# Tuning a minibinder against an HxlR-family regulator

Our target is a transcriptional regulator of the HxlR family, from Burkholderiaceae. Its site is a mostly helical surface, with hydrophobic side chains flanked by charged ones. A 70-residue minibinder meets it through its first and third helices.

Here is the target: MTDAIELAVAPFASSRQSCSMEQYVKVLSGAWTLRIFWVLLGGGACRFAEIARTIGDVSPKVLTSQLRVLERGGFIERRVIRAKTPHVEYKLTERGLAIESVFRAMEKVAEDLFPTTGKAE

And here is our starting binder: SRRKRLLRELFGVLESGLARIARLEGDEELRRALGRLSRRFERVVASGDSEEELERIVEAMFRLLFGAAQ

Folding the sequences together gives this model.
């Protein structure tokens, strides 16, 4: 749907689009955002492929875009690991851990706001 | 009334998360902004429980979550 930059801008002041509670809830209750959080909560520091595999059925382009959004918000950290085989890992930041309950609550609120099993996201 | 209950629930969750972030990061500006919104929320609940005003406050809380952190 909207990419990370549009997501960060649209909820805050778009005169073209009302910044409603429903829009914020829809953005925060997106299947990829909560799934990424769950993977990182369970696995700690994870590589891109591990995240993609655990979530299932997500394109690399979509996952890359979502990880960038979370990184720009300071909710996850991307690190280049200098090991025998260098690689990149992602993990929740302290900020991400602090707001995990907000993302969890958004899924429940979306069910209440969008009675037909929530707004697709 | 169902929507008002959801708005009050969202406020509580957002307030808890934002307060935690403000403490974690030492963000005094965030702490003060959160305090102003929290007092406004209390006034609205006490004086008329206007759904429109509750919604505007919750939307401002969301803006704090995404905007003030940058």
């Amino acid at each position: 749907m909207t990419d990370a930059i549009e997501l960060a801008v649209a909820p805050f002041a778009s005169s073209r689009q009302s910044c409603s509670m429903e829009q914020y809830v829809k953005v925060l209750s997106g299947a990829w955002t909560l799934r990424i959080f769950w993977v990182l909560l369970g696995g700690g520091a994870c590589r891109f492929a591990e995240i993609a595999r655990t979530i299932g059925d997500v394109s690399p382009k979509v996952l890359t875009s979502q990880l960038r959004v979370l990184e720009r918000g300071g909710f996850i950290e991307r690190r280049v690991i200098r090991a025998k085989t260098p690689h990149v890992e992602y993990k929740l930041t302290e900020r991400g851990l602090a707001i995990e309950s907000v993302f969890r609550a958004m899924e429940k609120v979306a069910e209440d706001l969008f009675p037909t099993t929530g707004k697709a996201e | 009334s169902r929507r008002k209950r959801l708005l009050r629930e969202l406020f509580g969750v957002l307030e808890s998360g934002l307060a935690r972030i403000a403490r974690l990061e030492g963000d005094e500006e965030l702490r003060r902004a959160l305090g102003r919104l929290s007092r406004r929320f209390e006034r609205v609940v006490a004086s008329g429980d206007s759904e429109e005003e509750l919604e505007r406050i919750v939307e401002a809380m969301f803006r704090l979550l995404f905007g003030a952190a940058q």

Everything we discuss, structures and binding alike, is predicted by computer rather than measured. Mutations are always in the binder, and we compare each mutant with the parent sequence, the best design so far.

## 1. Arg20Trp and Leu24Tyr

We begin with Arg20Trp and Leu24Tyr, and computed binding goes down. In the parent's first helix, Arg20 hydrogen-bonds to the backbone of target Ala98, while Leu24 rests against target Glu94. The aromatic rings may fit this edge poorly, but the mutant has no reliable placement to inspect.

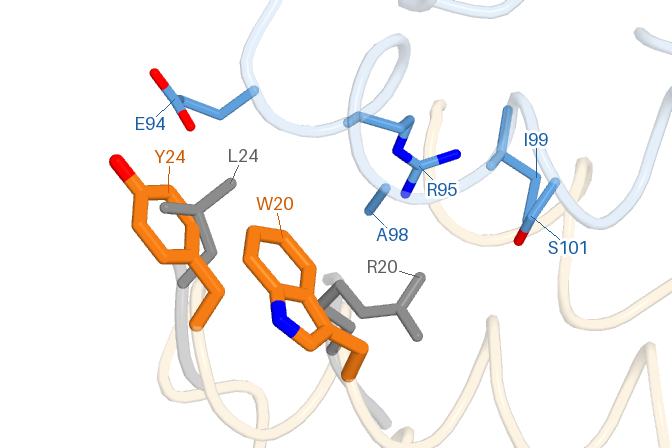
Arg20Trp and Leu24Tyr near target Glu94 and Ala98, with old side chains gray, new ones orange and target residues blue. Each close-up shows one of several predicted models, with close polar atoms joined by dashes; only those that persist from model to model count as bonds in the text.

## 2. Glu55Ser and Phe62Met

With Glu55Ser and Phe62Met in the third helix, computed binding goes up. Serine removes a negative charge near target Glu22. Methionine keeps the phenylalanine's contact with target Tyr24, though not with Leu28 or Met106. Elsewhere, binder Arg2 gains a salt bridge to target Asp112, and binder Leu6 and Phe66 reach target Val109 and Phe103, respectively. Less repulsion or a more flexible side chain could help the binder settle. We carry both mutations forward.

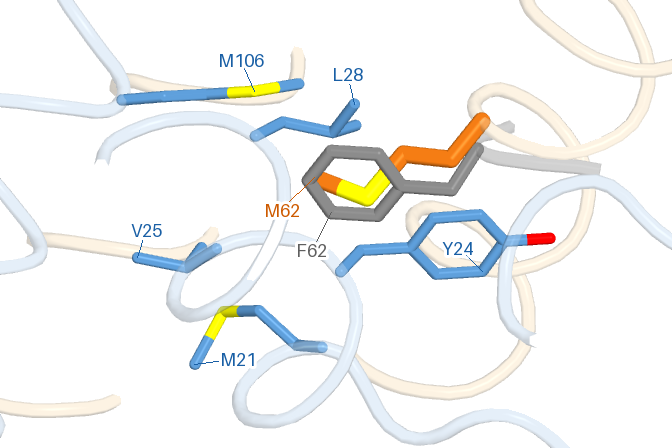
Phe62Met beside target Tyr24, Leu28 and Met106.

## 3. Leu6Lys, Ile21Leu and Glu25Lys

Leu6Lys, Ile21Leu and Glu25Lys send computed binding far down, leaving no dependable complex. In the parent, Leu6 lies against target Val109, Asp112 and Leu113, while binder Ile21 and Glu25 meet target Arg95. One lysine would bring charge to a largely greasy patch, and the other would turn a salt bridge into repulsion. Either could be responsible.

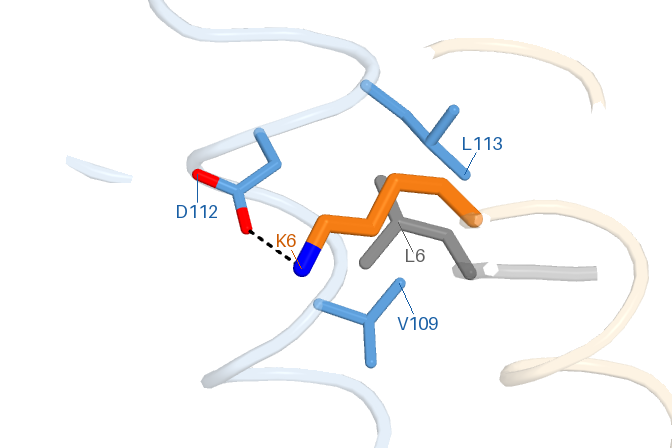
Leu6Lys with target Val109, Asp112 and Leu113.

## 4. Arg2Gln, Arg3Ser and Glu59Asp

Next come Arg2Gln, Arg3Ser and Glu59Asp, and computed binding drops steeply. The parent's arginines form salt bridges with target Asp112 and Glu22, and its Glu59 hydrogen-bonds to the backbone of target Met21. The mutant's position is uncertain, but neutral side chains cannot make salt bridges, and the shorter aspartate may not reach that backbone.

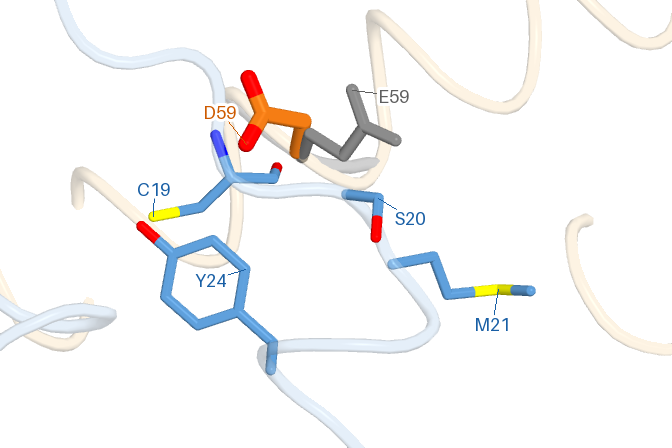
Glu59Asp, overlaid on the parent's pose, near target Ser20 and Met21.

## 5. Leu7Met, Leu65Trp and Phe66Tyr

Computed binding falls sharply with Leu7Met, Leu65Trp and Phe66Tyr. Binder Leu7 normally touches target Met21, while binder Leu65 and Phe66 cover a hydrophobic patch including target Phe75, Ile99 and Phe103. A bulky indole or a buried hydroxyl might disturb that patch, though we have no trustworthy structure to check.

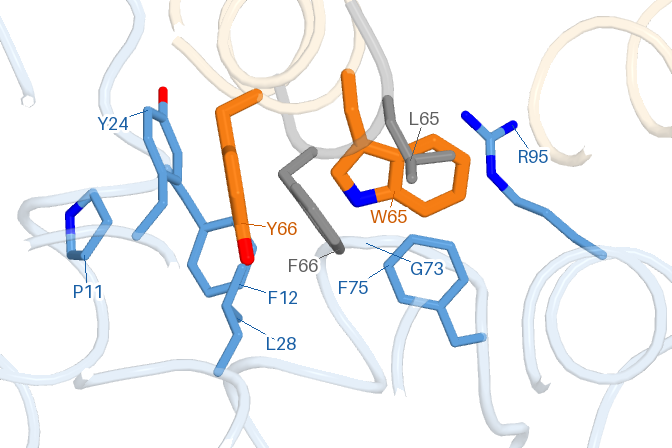
Phe66Tyr and Leu65Trp, overlaid on the parent's pose, with target Tyr24, Leu28 and Phe75.

## 6. Val13Pro, Leu24Ile and Glu59Met

Now take Val13Pro, Leu24Ile and Glu59Met: computed binding rises. Proline often strains a helix, yet here it retains target Val102 and Ala105 and adds Ser101. Isoleucine still meets target Glu94. Methionine gives up the hydrogen bond to target Met21 but extends its packing to target Tyr24, and binder Arg20 also loses its backbone hydrogen bond. The added packing plausibly outweighs those losses. All three mutations enter the parent sequence.

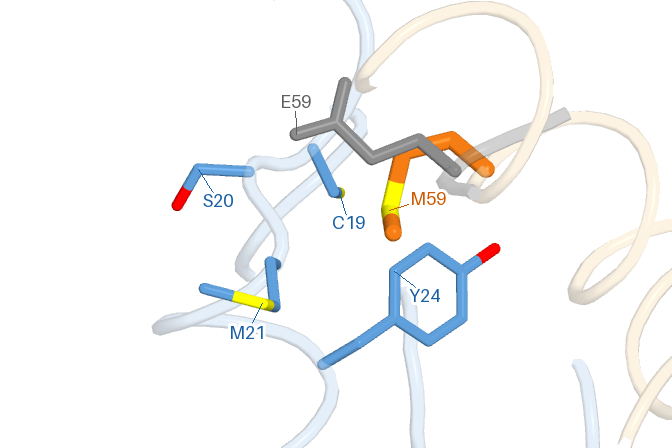
Glu59Met beside target Ser20, Met21 and Tyr24.

## 7. Gly17Leu and Met62Ile

Pairing Gly17Leu with Met62Ile takes computed binding far down, and no clear arrangement emerges. The parent's Gly17 only grazes target Ala98, while its Met62 lies against target Tyr24 and Met106. Isoleucine, branched close to the backbone, may fit there less easily, but we cannot separate its effect from the leucine's.

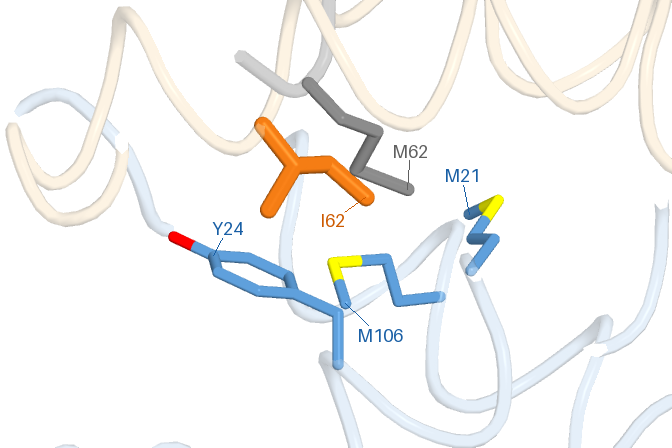
Met62Ile among target Met21, Tyr24 and Met106.

## 8. Leu10Ala and Leu14Ile

For Leu10Ala with Leu14Ile, computed binding goes down a long way. Binder Leu10 sits among target Met21, Ala105, Met106 and Val109, and binder Leu14 touches target Val102. The mutant cannot be placed reliably, but alanine would probably leave a hollow in the middle of this hydrophobic surface.

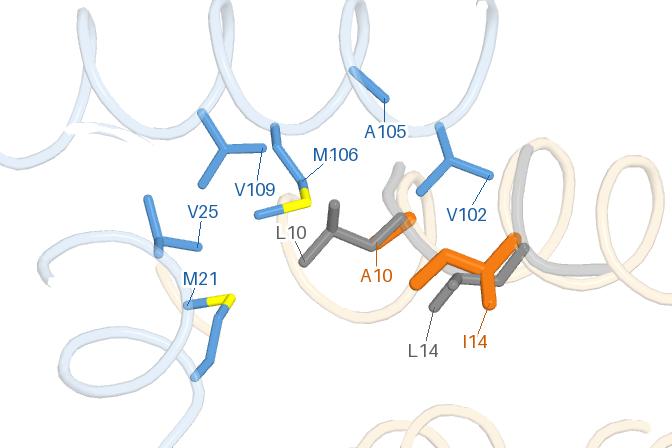
Leu10Ala and Leu14Ile, overlaid on the parent's pose, with target Met21, Val102 and Met106.

## 9. Glu9Gln, Leu64Phe and Leu65Asn

Glu9Gln, Leu64Phe and Leu65Asn produce a large fall in computed binding, with no settled complex. The parent's Glu9 and Leu64 hardly reach the target, whereas its Leu65 contacts target Phe75, Ile99 and Val102. Our likeliest suspect is asparagine, whose polar amide would find no partner among those side chains.

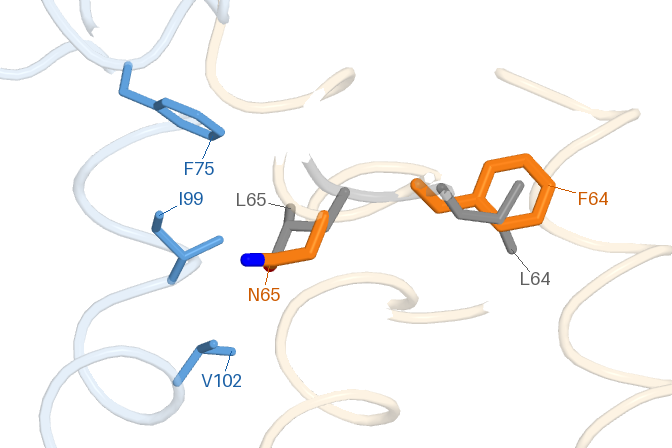
Leu65Asn and Leu64Phe, overlaid on the parent's pose, near target Phe75, Ile99 and Val102.

## 10. Glu9Phe, Gly17Tyr and Met59Tyr

With Glu9Phe, Gly17Tyr and Met59Tyr, computed binding stays about level. The binder shifts, its Phe9 reaching target Ala105, Lys108 and Val109, and its Tyr17 reaching target Ala98, Ile99 and Val102. Binder Tyr59 trades target Ser20 and Met21 for Cys19. Meanwhile, contacts with target Ser101, Glu94 and Leu28 are lost, perhaps cancelling the gains. We keep the parent sequence.

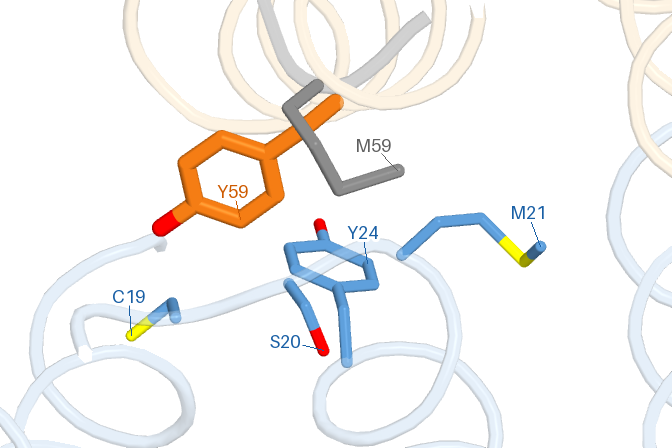
Met59Tyr beside target Cys19 and Tyr24.

## 11. Ile21Phe and Leu65Val

Ile21Phe and Leu65Val bring computed binding down heavily, and the binder finds no convincing position. In the parent, Ile21 leans on target Arg95, and Leu65 covers the patch around target Ile99. Phenylalanine could crowd the first spot, or the shorter valine could underfill the second.

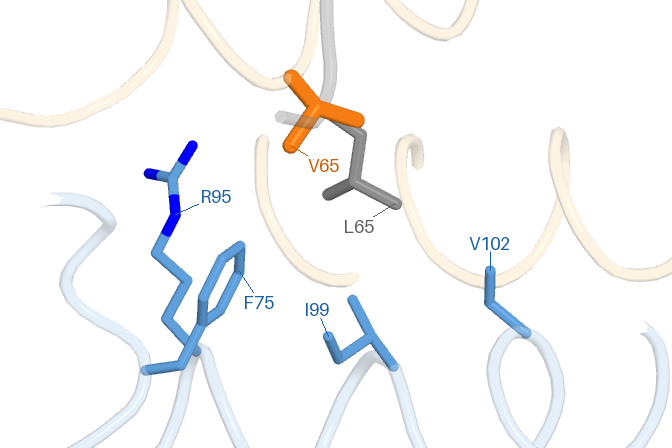
Leu65Val, overlaid on the parent's pose, with target Phe75, Ile99 and Val102.

## 12. Arg2Asn, Leu64Trp and Leu65Val

Computed binding is essentially unchanged by Arg2Asn, Leu64Trp and Leu65Val, so the parent sequence stays. Asparagine hydrogen-bonds to target Asp112 in place of the salt bridge, and tryptophan only skims target Arg95. As the binder shifts, valine keeps target Ile99 but loses Phe75 and Val102. Valine is therefore tolerable in this company, which points suspicion toward Ile21Phe in the previous mutant.

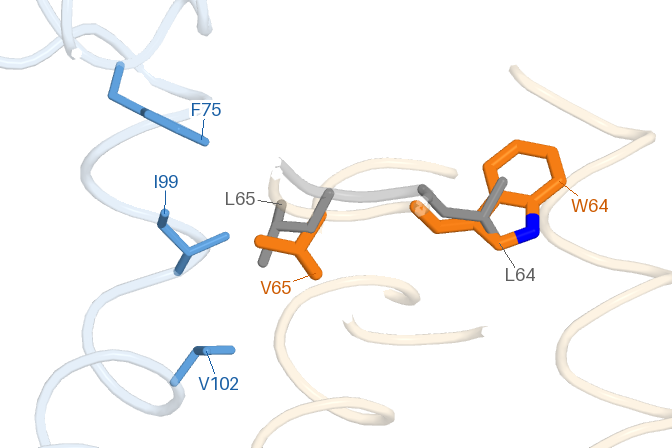
Leu65Val and Leu64Trp near target Phe75, Ile99 and Val102.

## 13. Pro13Ala and Asp49Ala

Pro13Ala and Asp49Ala leave computed binding roughly steady. Alanine only brushes target Ser101, Val102 and Ala105, where proline sits snugly, and binder position 49 lies in a loop without lasting target contact. Some third-helix packing also disappears, so the contacts do not explain the even result. Neither mutation is kept.

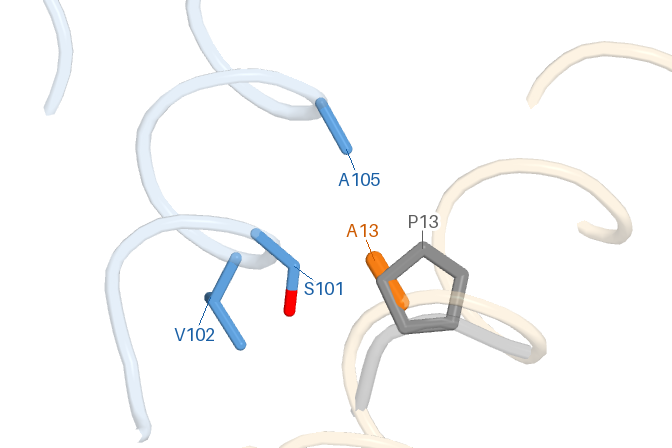
Pro13Ala beside target Ser101, Val102 and Ala105.

## 14. Gly17Ala and Ser55Glu

When Gly17Ala joins Ser55Glu, computed binding goes up. Alanine, which favors a helix more than glycine does, sets its methyl group against target Ile99. Where serine has no lasting contact, the restored glutamate hydrogen-bonds to the backbone of target Met21, despite target Glu22 nearby. Both removing and restoring this glutamate accompany gains, so that repulsion seems not to be decisive. Both mutations are carried forward.

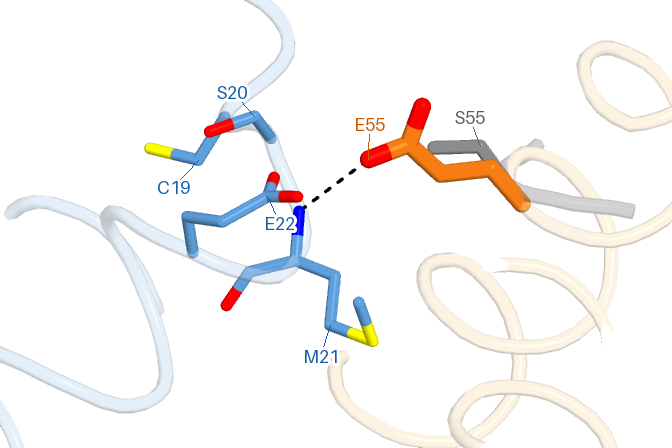
Ser55Glu near target Met21 and Glu22.

## 15. Arg3Pro, Leu10Glu and Ala17Glu

With Arg3Pro, Leu10Glu and Ala17Glu, computed binding plunges. Proline cannot replace the arginine's salt bridge to target Glu22, and the glutamates would put charge against hydrophobic target residues such as Met106 and Ile99. Burying those charges is probably costly, although no credible complex is available to show it.

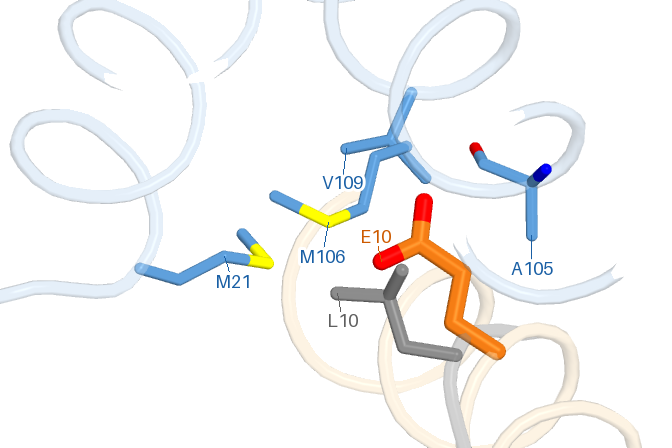
Leu10Glu, overlaid on the parent's pose, among target Met21, Ala105, Met106 and Val109.

## 16. Leu7Ala and Glu25Asp

Leu7Ala and Glu25Asp move computed binding down. Both shorter side chains keep their partners, target Met21 and Arg95, respectively. The losses appear elsewhere: binder Arg2 and Arg3 give up their salt bridges, and binder Leu6 leaves target Asp112. This suggests that the start of the first helix sits less securely.

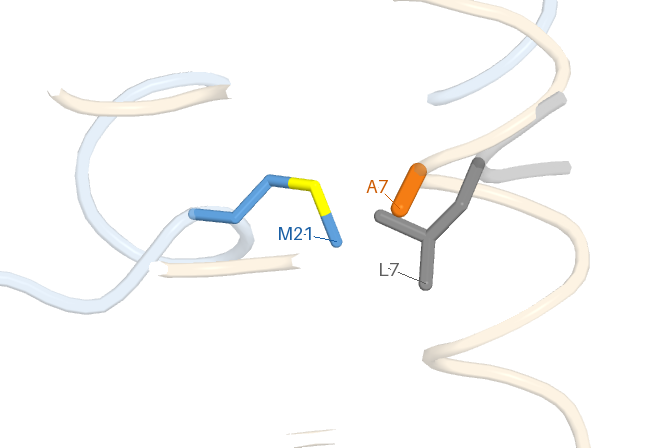
Leu7Ala beside target Met21.

## 17. Leu7Pro and Ala17Gln

Computed binding goes far down with Leu7Pro and Ala17Gln, and the binder's placement is unresolved. The parent's residues here touch target Met21 and Ile99, respectively. Proline may distort this part of the first helix, and glutamine would bring a polar amide to a nonpolar contact.

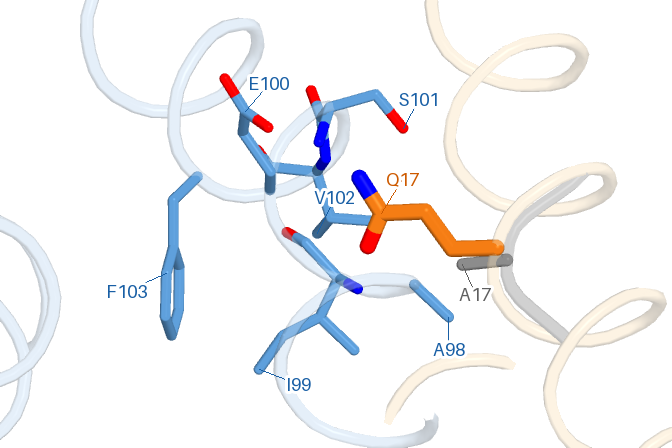
Ala17Gln, overlaid on the parent's pose, near target Ala98, Ile99 and Val102.

## 18. Arg20His and Phe66Leu

Arg20His with Phe66Leu lowers computed binding greatly. Histidine stays against target Ala98 but lacks the arginine's salt bridge to target Glu94. Leucine leaves the phenylalanine's cluster of target Tyr24, Phe75, Val102 and Phe103, touching target Ile5 instead. Either loss could matter, and a new backbone hydrogen bond from binder Ala68 to target Arg95 apparently cannot compensate.

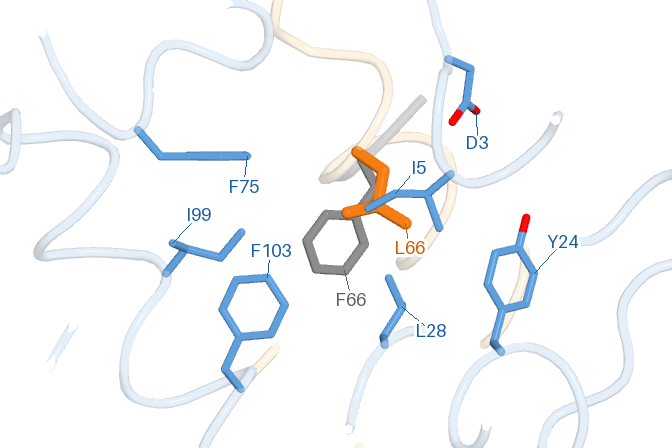
Phe66Leu with target Ile5, Tyr24, Phe75 and Phe103.

## What this target wants

Our best design is mutant 14, which differs from the start by Val13Pro, Gly17Ala, Leu24Ile, Glu59Met and Phe62Met. Its computed binding is far higher, and its interface is predicted with confidence.

Here is its sequence: SRRKRLLRELFGPLESALARIARIEGDEELRRALGRLSRRFERVVASGDSEEELERIVMAMMRLLFGAAQ

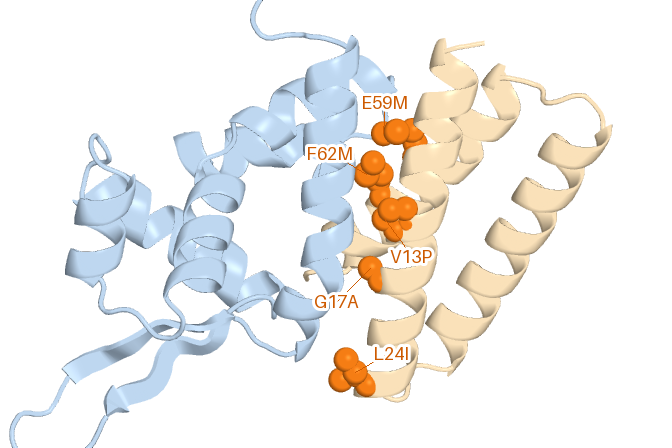
The whole final complex, with the target pale blue, the binder pale orange and side chains that differ from the start as orange spheres.

Because the mutations come in groups, our lessons about single positions are inferences. The predictions favor a hydrophobic stripe on the binder's first helix, where Leu6, Leu7, Leu10 and Leu14 cover target Met21, Val102, Met106 and Val109. Proline or alanine serves at binder position 13, and alanine suits 17, although tyrosine can be accommodated. On the third helix, they favor flexible methionines at 59 and 62 against target Tyr24, an aliphatic residue at 65, and phenylalanine at 66 among the target's aromatic rings.

Around that core, the predictions favor complementary charges: binder Arg2 and Arg5 with target Asp112, binder Arg3 with target Glu22, binder Arg20 with target Glu94, and binder Glu25 with target Arg95. They disfavor combinations that put charges or amides into the hydrophobic core, shrink binder Leu7, Leu10 or Phe66, or strip away several of the surrounding polar contacts at once.